# Fitting a two-helix minibinder to a Gp6 domain protein

A tyrosine stands out on this Gp6 domain containing protein, in a largely helical site that mixes hydrophobic side chains with charged ones. Our starting minibinder, 66 residues long, lays two helices across it. All structures and binding effects here are computed estimates that experiments would have to confirm.

Target sequence: MANLVTRAEYKAYAGMSSNTQDGAIDSLLPKVSKLVRTMCKTELLNETGAVTDIFQGGTTSFLLSTYPIVAVSYVSYSSDYGKTYENLTQYEDWVYIADTQKIQCINGNTFLERPNGYKVAYTAGYDGMPEDLKLAVFDLITYYIKHDSAVHSSRAPGGNTAQIEYITNTNVPAHIRRVIDLYTINYN

Starting binder: MEEDFSKYKTLEERREALRKVYREFLNSPNLSPEERKEIFRRLRKASKLFWEMFEKEEEEEKKKKQ

Each trial makes substitutions in the template, meaning the best design so far. Substituted residues always belong to the binder, and the partners they touch belong to the target.

1. Q: Leucine 18, in the first helix, rests against target Tyr13 and Leu135. In the second helix, Phe40 meets target Asp132, and Leu43 meets Asp132 and Leu135. True or false: changing leucine 18 to alanine, phenylalanine 40 to tryptophan and leucine 43 to isoleucine weakens predicted binding? A: True. The binder shifts, with Ala18 against Asp132 and Val179, Ile43 keeping only Leu135, and Trp40 finding no lasting partner. Shrinking Leu18 may remove a hydrophobic support, though it is not tested alone.

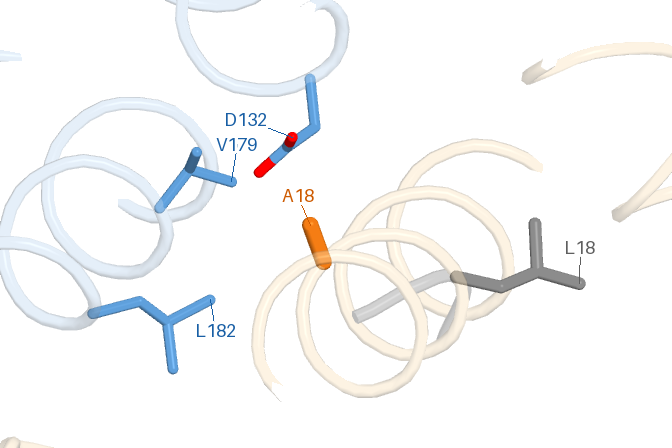
Leucine 18 to alanine, with the old binder overlaid on the new pose: old side chain gray, new one orange, and target Asp132, Val179 and Leu182 blue. Throughout, dashed lines are the polar contacts of just the one model drawn; only those that persist from model to model count as bonds in the text.

2. Q: Phe25, in the first helix, grazes target Asp132, Val179 and Leu182, while Phe54, in the second, covers Ala8 and Ala12. What happens with phenylalanine 25 to tryptophan, phenylalanine 54 to valine, and the Leu135 partner leucine 43 to glutamine? A: Predicted binding is badly impaired, and no reliable pose emerges. A polar amide may suit target Leu135 poorly, but either ring replacement could contribute.

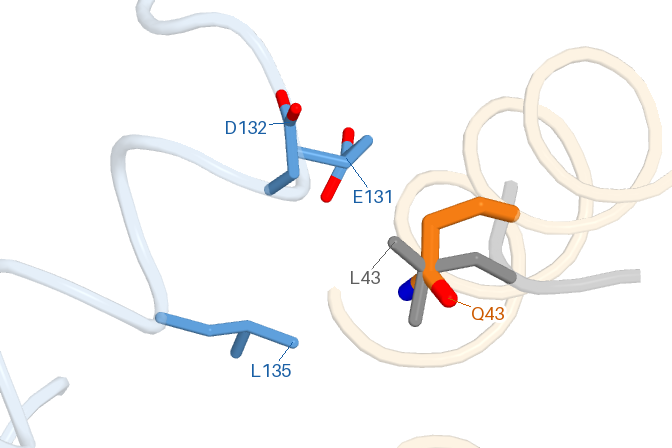
Leucine 43 to glutamine, overlaid on the earlier pose beside target Glu131, Asp132 and Leu135.

3. Q: Leu26, in the first helix, touches target His175 and hydrogen-bonds through its backbone to Arg178. Where does leucine 26 to histidine land, together with phenylalanine 25 to tyrosine and phenylalanine 40 to leucine, both near Asp132? A: On par with the template in predicted binding, so the template stays. His26 and Leu40 keep the old contacts. Tyr25 leans on Val179 and hydrogen-bonds to Asp132, yet the set brings no net gain.

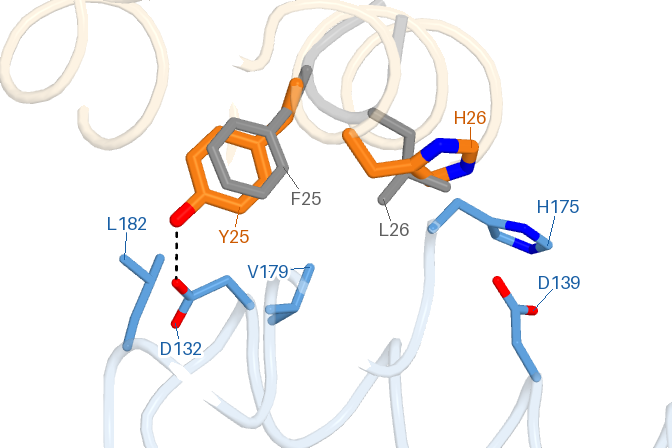
Leucine 26 to histidine and phenylalanine 25 to tyrosine, near target Asp132, His175 and Val179.

4. Q: Tyr22, in the first helix, lies against target Leu135 and hydrogen-bonds to the backbone of Ala136. What follows from tyrosine 22 to histidine, plus phenylalanine 54 to valine over Ala8 and Ala12? A: Reduced predicted binding. His22 keeps Leu135 and bonds to Asp139 instead, Val54 reaches only Ala12, and binder Trp51 trades target Lys134 for Ala12. The smaller side chains probably cover less hydrophobic surface.

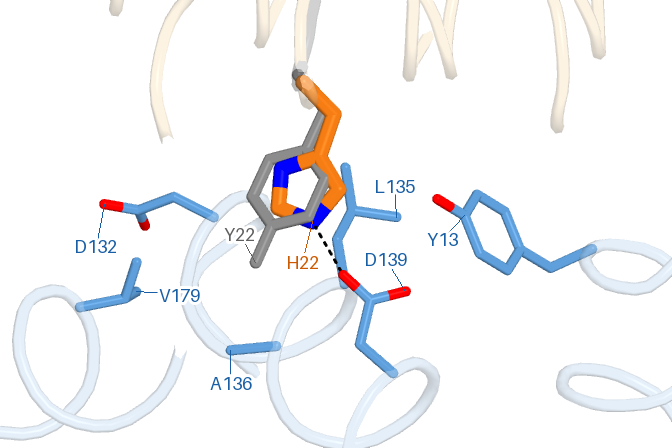
Tyrosine 22 to histidine, near target Leu135, Ala136 and Asp139.

5. Q: Arg19, in the first helix, leans on target Tyr13, and Tyr22 contacts Leu135 and Ala136. Is there any benefit from arginine 19 to lysine with tyrosine 22 to phenylalanine? A: Yes, a predicted benefit, and this becomes the template. Lys19 keeps Tyr13 and adds a hydrogen bond to its backbone. Phe22 gives up the hydroxyl's bond but nestles against Leu135 and Ala136. A nonpolar ring plausibly suits that patch, although the two substitutions share the credit.

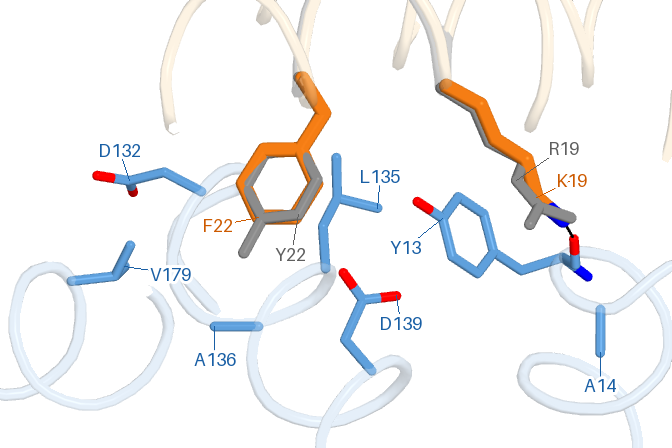
Tyrosine 22 to phenylalanine and arginine 19 to lysine, near target Tyr13, Leu135 and Ala136.

6. Q: Arg15, in the first helix, lies over target Tyr13 and Gly15 and bonds to the Ala12 backbone. Leu43 meets Asp132 and Leu135, and its neighbour Arg44 brushes Glu131. Is binding lost with arginine 15 to glutamine, leucine 43 to glutamate and arginine 44 to lysine? A: Yes, predicted binding declines steeply, leaving no dependable pose. Glu43 would put negative charge near Glu131 and Asp132, a likely source of repulsion.

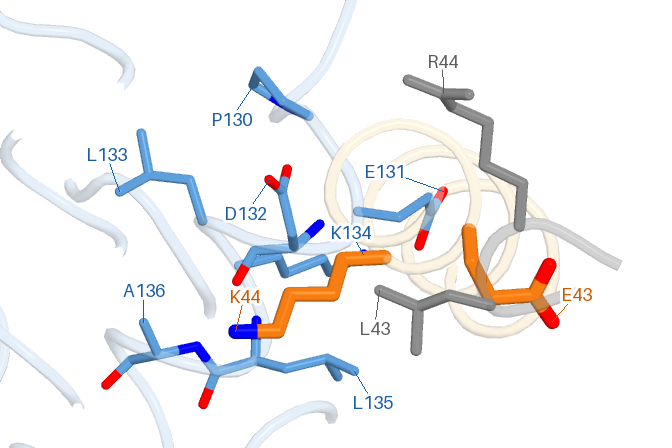
Leucine 43 to glutamate and arginine 44 to lysine, overlaid on the earlier pose near target Glu131, Asp132 and Leu135.

7. Q: Arg15 holds the target's Ala12 backbone, and Leu43 sits against Leu135. True or false: arginine 15 to asparagine with leucine 43 to methionine weakens predicted binding? A: True, by a wide margin, and the binder cannot be placed with confidence. Methionine stays hydrophobic but changes shape, while asparagine is probably too short to replace arginine's contacts.

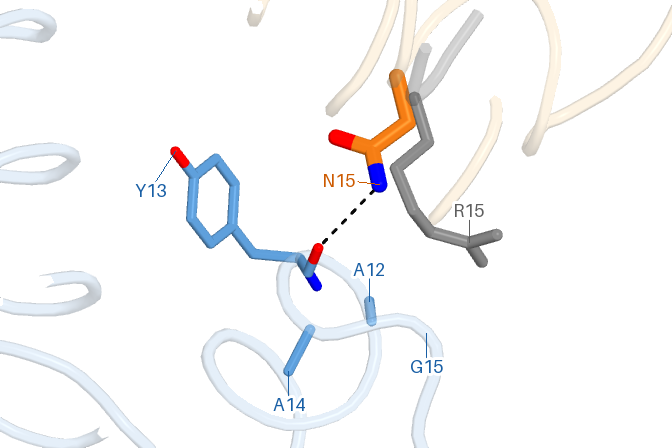
Arginine 15 to asparagine, beside target Ala12, Tyr13 and Gly15.

8. Q: Phe22 covers target Leu135 and Ala136, while Phe50, in the second helix, covers Ala12 and Tyr13. What do phenylalanine 22 to glutamine and phenylalanine 50 to leucine do? A: They severely impair predicted binding, and no convincing complex forms. Losing a broad aromatic face on each helix probably leaves both patches poorly covered.

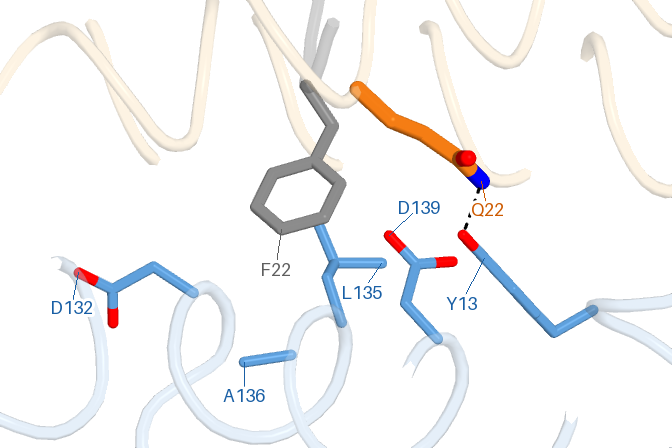
Phenylalanine 22 to glutamine, near target Leu135, Ala136 and Asp139.

9. Q: Arg36, in the second helix, only skims target Leu182, and Leu43 contacts Asp132 and Leu135. Where does arginine 36 to valine with leucine 43 to isoleucine land? A: Far below the template in predicted binding. Val36 has no stable partner, and Ile43 hardly reaches Leu135. Binder Phe22 and Phe25 gain Val179, and the Ser28 backbone bonds to Arg178, without making up the difference. Branching close to the backbone may fit position 43 poorly.

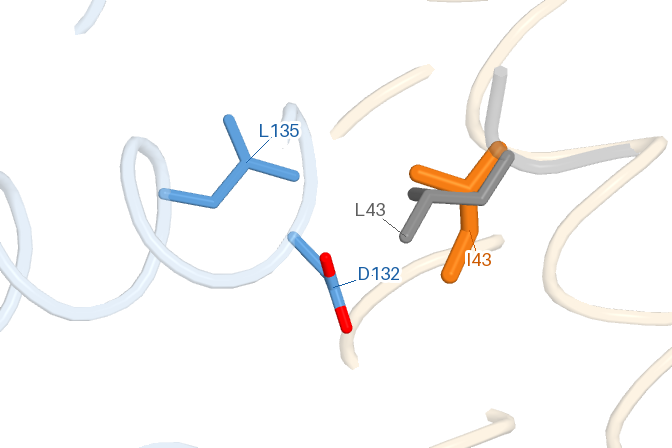
Leucine 43 to isoleucine, beside target Asp132 and Leu135.

10. Q: Arg15 spans target Ala12, Tyr13 and Gly15, Phe40 touches Asp132, and Phe54 covers Ala8 and Ala12. What follows from arginine 15 to lysine, phenylalanine 40 to leucine and phenylalanine 54 to tyrosine? A: Greatly reduced predicted binding, with no trustworthy pose. Leu40 was tolerated in trial 3, so suspicion falls on the others. Lysine keeps the charge but lacks arginine's flat hydrogen-bonding tip, and Tyr54 brings a hydroxyl toward nonpolar alanines.

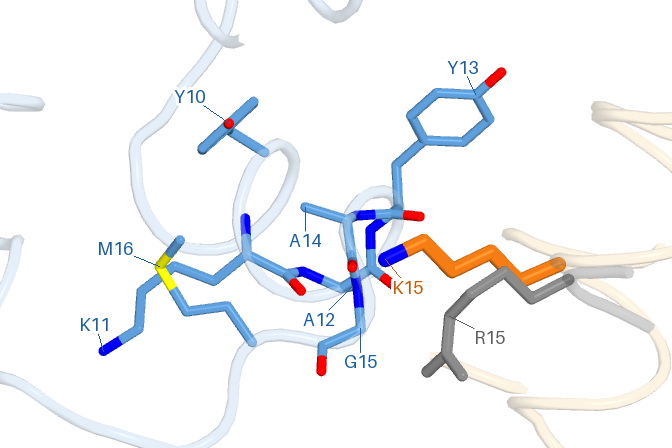
Arginine 15 to lysine, overlaid on the earlier pose near target Ala12, Tyr13 and Gly15.

11. Q: Arg15 bonds to target Ala12, Pro29 in the binder's loop has no regular partner, and Arg44 grazes Glu131. Is there any benefit from arginine 15 to phenylalanine, proline 29 to tyrosine and arginine 44 to asparagine? A: None. The set is a large predicted liability, and the pose becomes uncertain. A phenyl ring cannot donate arginine's hydrogen bond, and removing proline may loosen the loop.

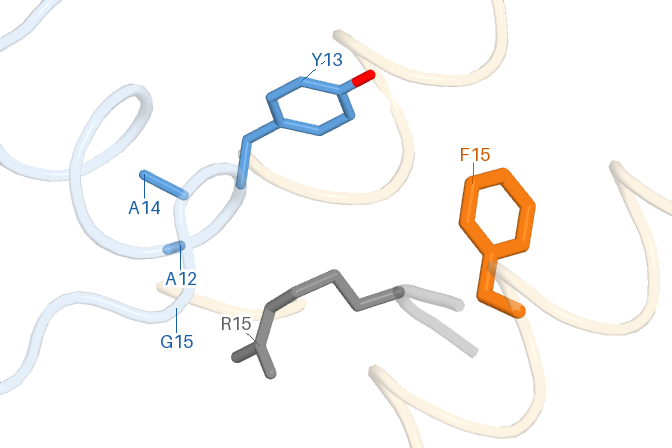
Arginine 15 to phenylalanine, overlaid on the earlier pose near target Ala12, Tyr13 and Gly15.

12. Q: Leu18 bridges target Tyr13 and Leu135, and Phe22 covers Leu135 and Ala136. Is binding lost with leucine 18 to tryptophan and phenylalanine 22 to lysine? A: Yes, predicted binding falls sharply, without a settled pose. Tryptophan may crowd the interface, while lysine brings charge to a nonpolar patch.

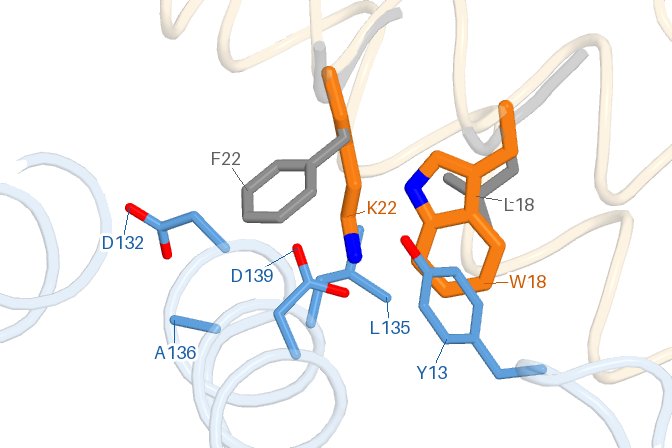
Phenylalanine 22 to lysine and leucine 18 to tryptophan, overlaid on the earlier pose near target Tyr13, Leu135 and Ala136.

13. Q: Phe25 and Phe40 both touch target Asp132, and Arg36 skims Leu182. True or false: phenylalanine 25 to histidine, arginine 36 to glutamine and phenylalanine 40 to leucine weaken predicted binding? A: False, it strengthens, and all three enter the template. His25 has no steady partner, Gln36 meets Arg178, and Leu40 meets Leu182. Binder Arg15 and Lys19 gain bonds to the backbones of target Tyr13 and Ala14 respectively, Phe22 reaches Asp139, and Leu43 leaves Asp132. Removing positive charge near Arg178 and pairing two leucines may help, but neither effect is isolated.

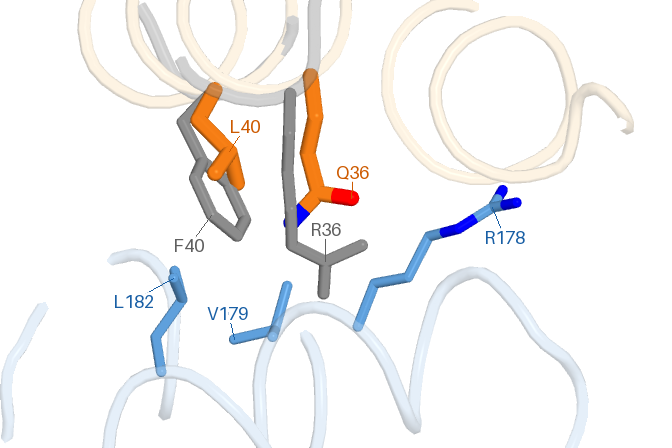
Phenylalanine 40 to leucine and arginine 36 to glutamine, with the old binder overlaid on the new pose near target Arg178, Val179 and Leu182.

14. Q: Leu26 now lies against target His175 and Arg178, and Arg44 forms a salt bridge with Asp132. What do leucine 26 to valine and arginine 44 to tyrosine do? A: They impair predicted binding. Val26 keeps His175 and the backbone bond to Arg178, but its side chain trades Arg178 for Val179. Tyr44 bonds to the Glu131 backbone. Binder His25 gains a bond to Asp132, Lys19 loses Ala14, and Phe22 swaps Asp139 and His175 for Asp132 and Val179. The lost salt bridge is a plausible cost.

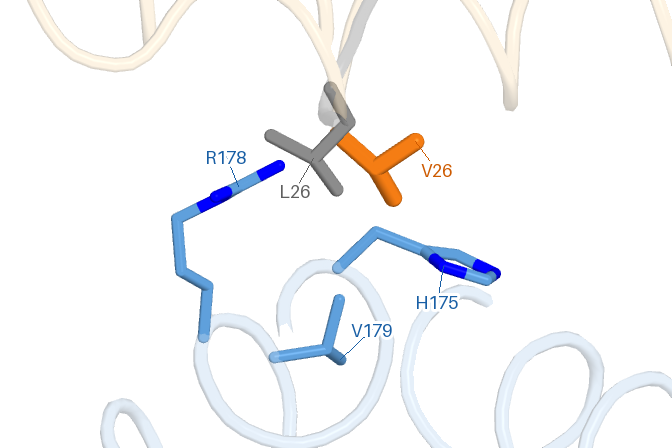
Leucine 26 to valine, beside target His175, Arg178 and Val179.

15. Q: Arg15 bonds to the backbones of target Ala12 and Tyr13, Phe22 touches Leu135, Ala136, Asp139, His175 and Ile176, and Leu40 meets Leu182. Where does arginine 15 to histidine, with phenylalanine 22 to glutamine and leucine 40 to asparagine, land? A: Far below the template in predicted binding, with no credible pose. Histidine lacks arginine's reach, and the amides probably match their hydrophobic partners poorly.

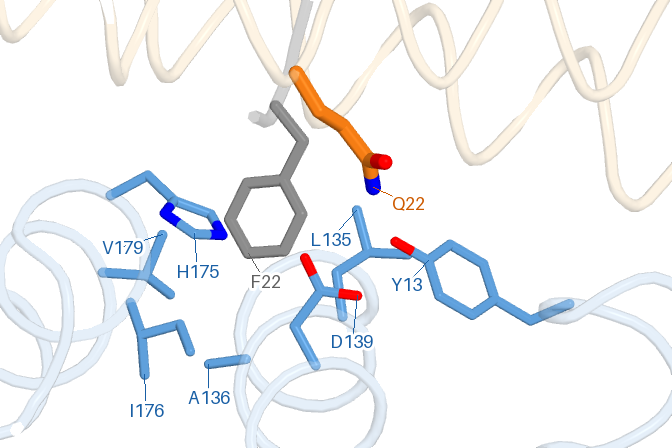
Phenylalanine 22 to glutamine, overlaid on the earlier pose near target Leu135, Ala136, His175 and Ile176.

The best design is the one from trial 13, carrying Lys19, Phe22, His25, Gln36 and Leu40. It is predicted to bind far better than the start, with a confidently modelled interface.

Final binder: MEEDFSKYKTLEERREALKKVFREHLNSPNLSPEEQKEILRRLRKASKLFWEMFEKEEEEEKKKKQ

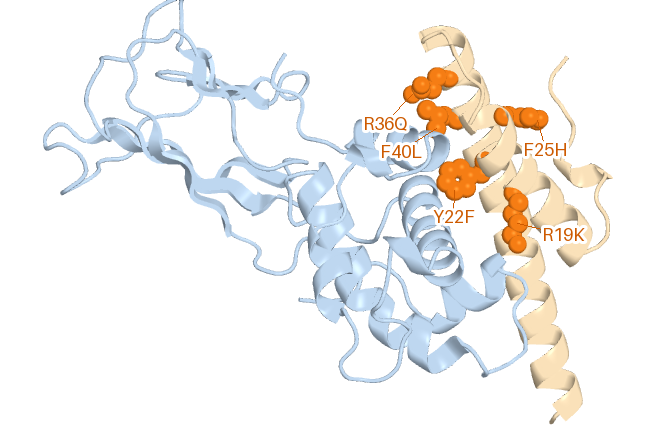
The final complex, with the target pale blue, the binder pale orange and side chains that differ from the start as orange spheres.

What does this target want? The predictions favor a hydrophobic centre: binder Leu18, Phe22 and Leu43 around target Leu135, with Leu40 against Leu182. They also favor aromatic cover from binder Phe50, Trp51 and Phe54 over the target's Ala12 and Tyr13 patch, though Trp51 is never varied.

At the edges, they favor long, positively charged side chains. Binder Arg15 and Lys19 bond to the target backbone from Ala12 to Ala14, while Arg23 and Arg44 pair with target Asp139 and Asp132. Binder Leu26 and neutral Gln36 lie against target Arg178, which also bonds to the binder's backbone.

Since substitutions always come in groups, each warning is an inference. The predictions favor keeping Arg15 and Leu43, as every variant replacing either does worse, even with a similar side chain. They also favor avoiding a much smaller or larger residue at 18, losing the ring at 50 or 54, and putting histidine, glutamine or lysine at 22.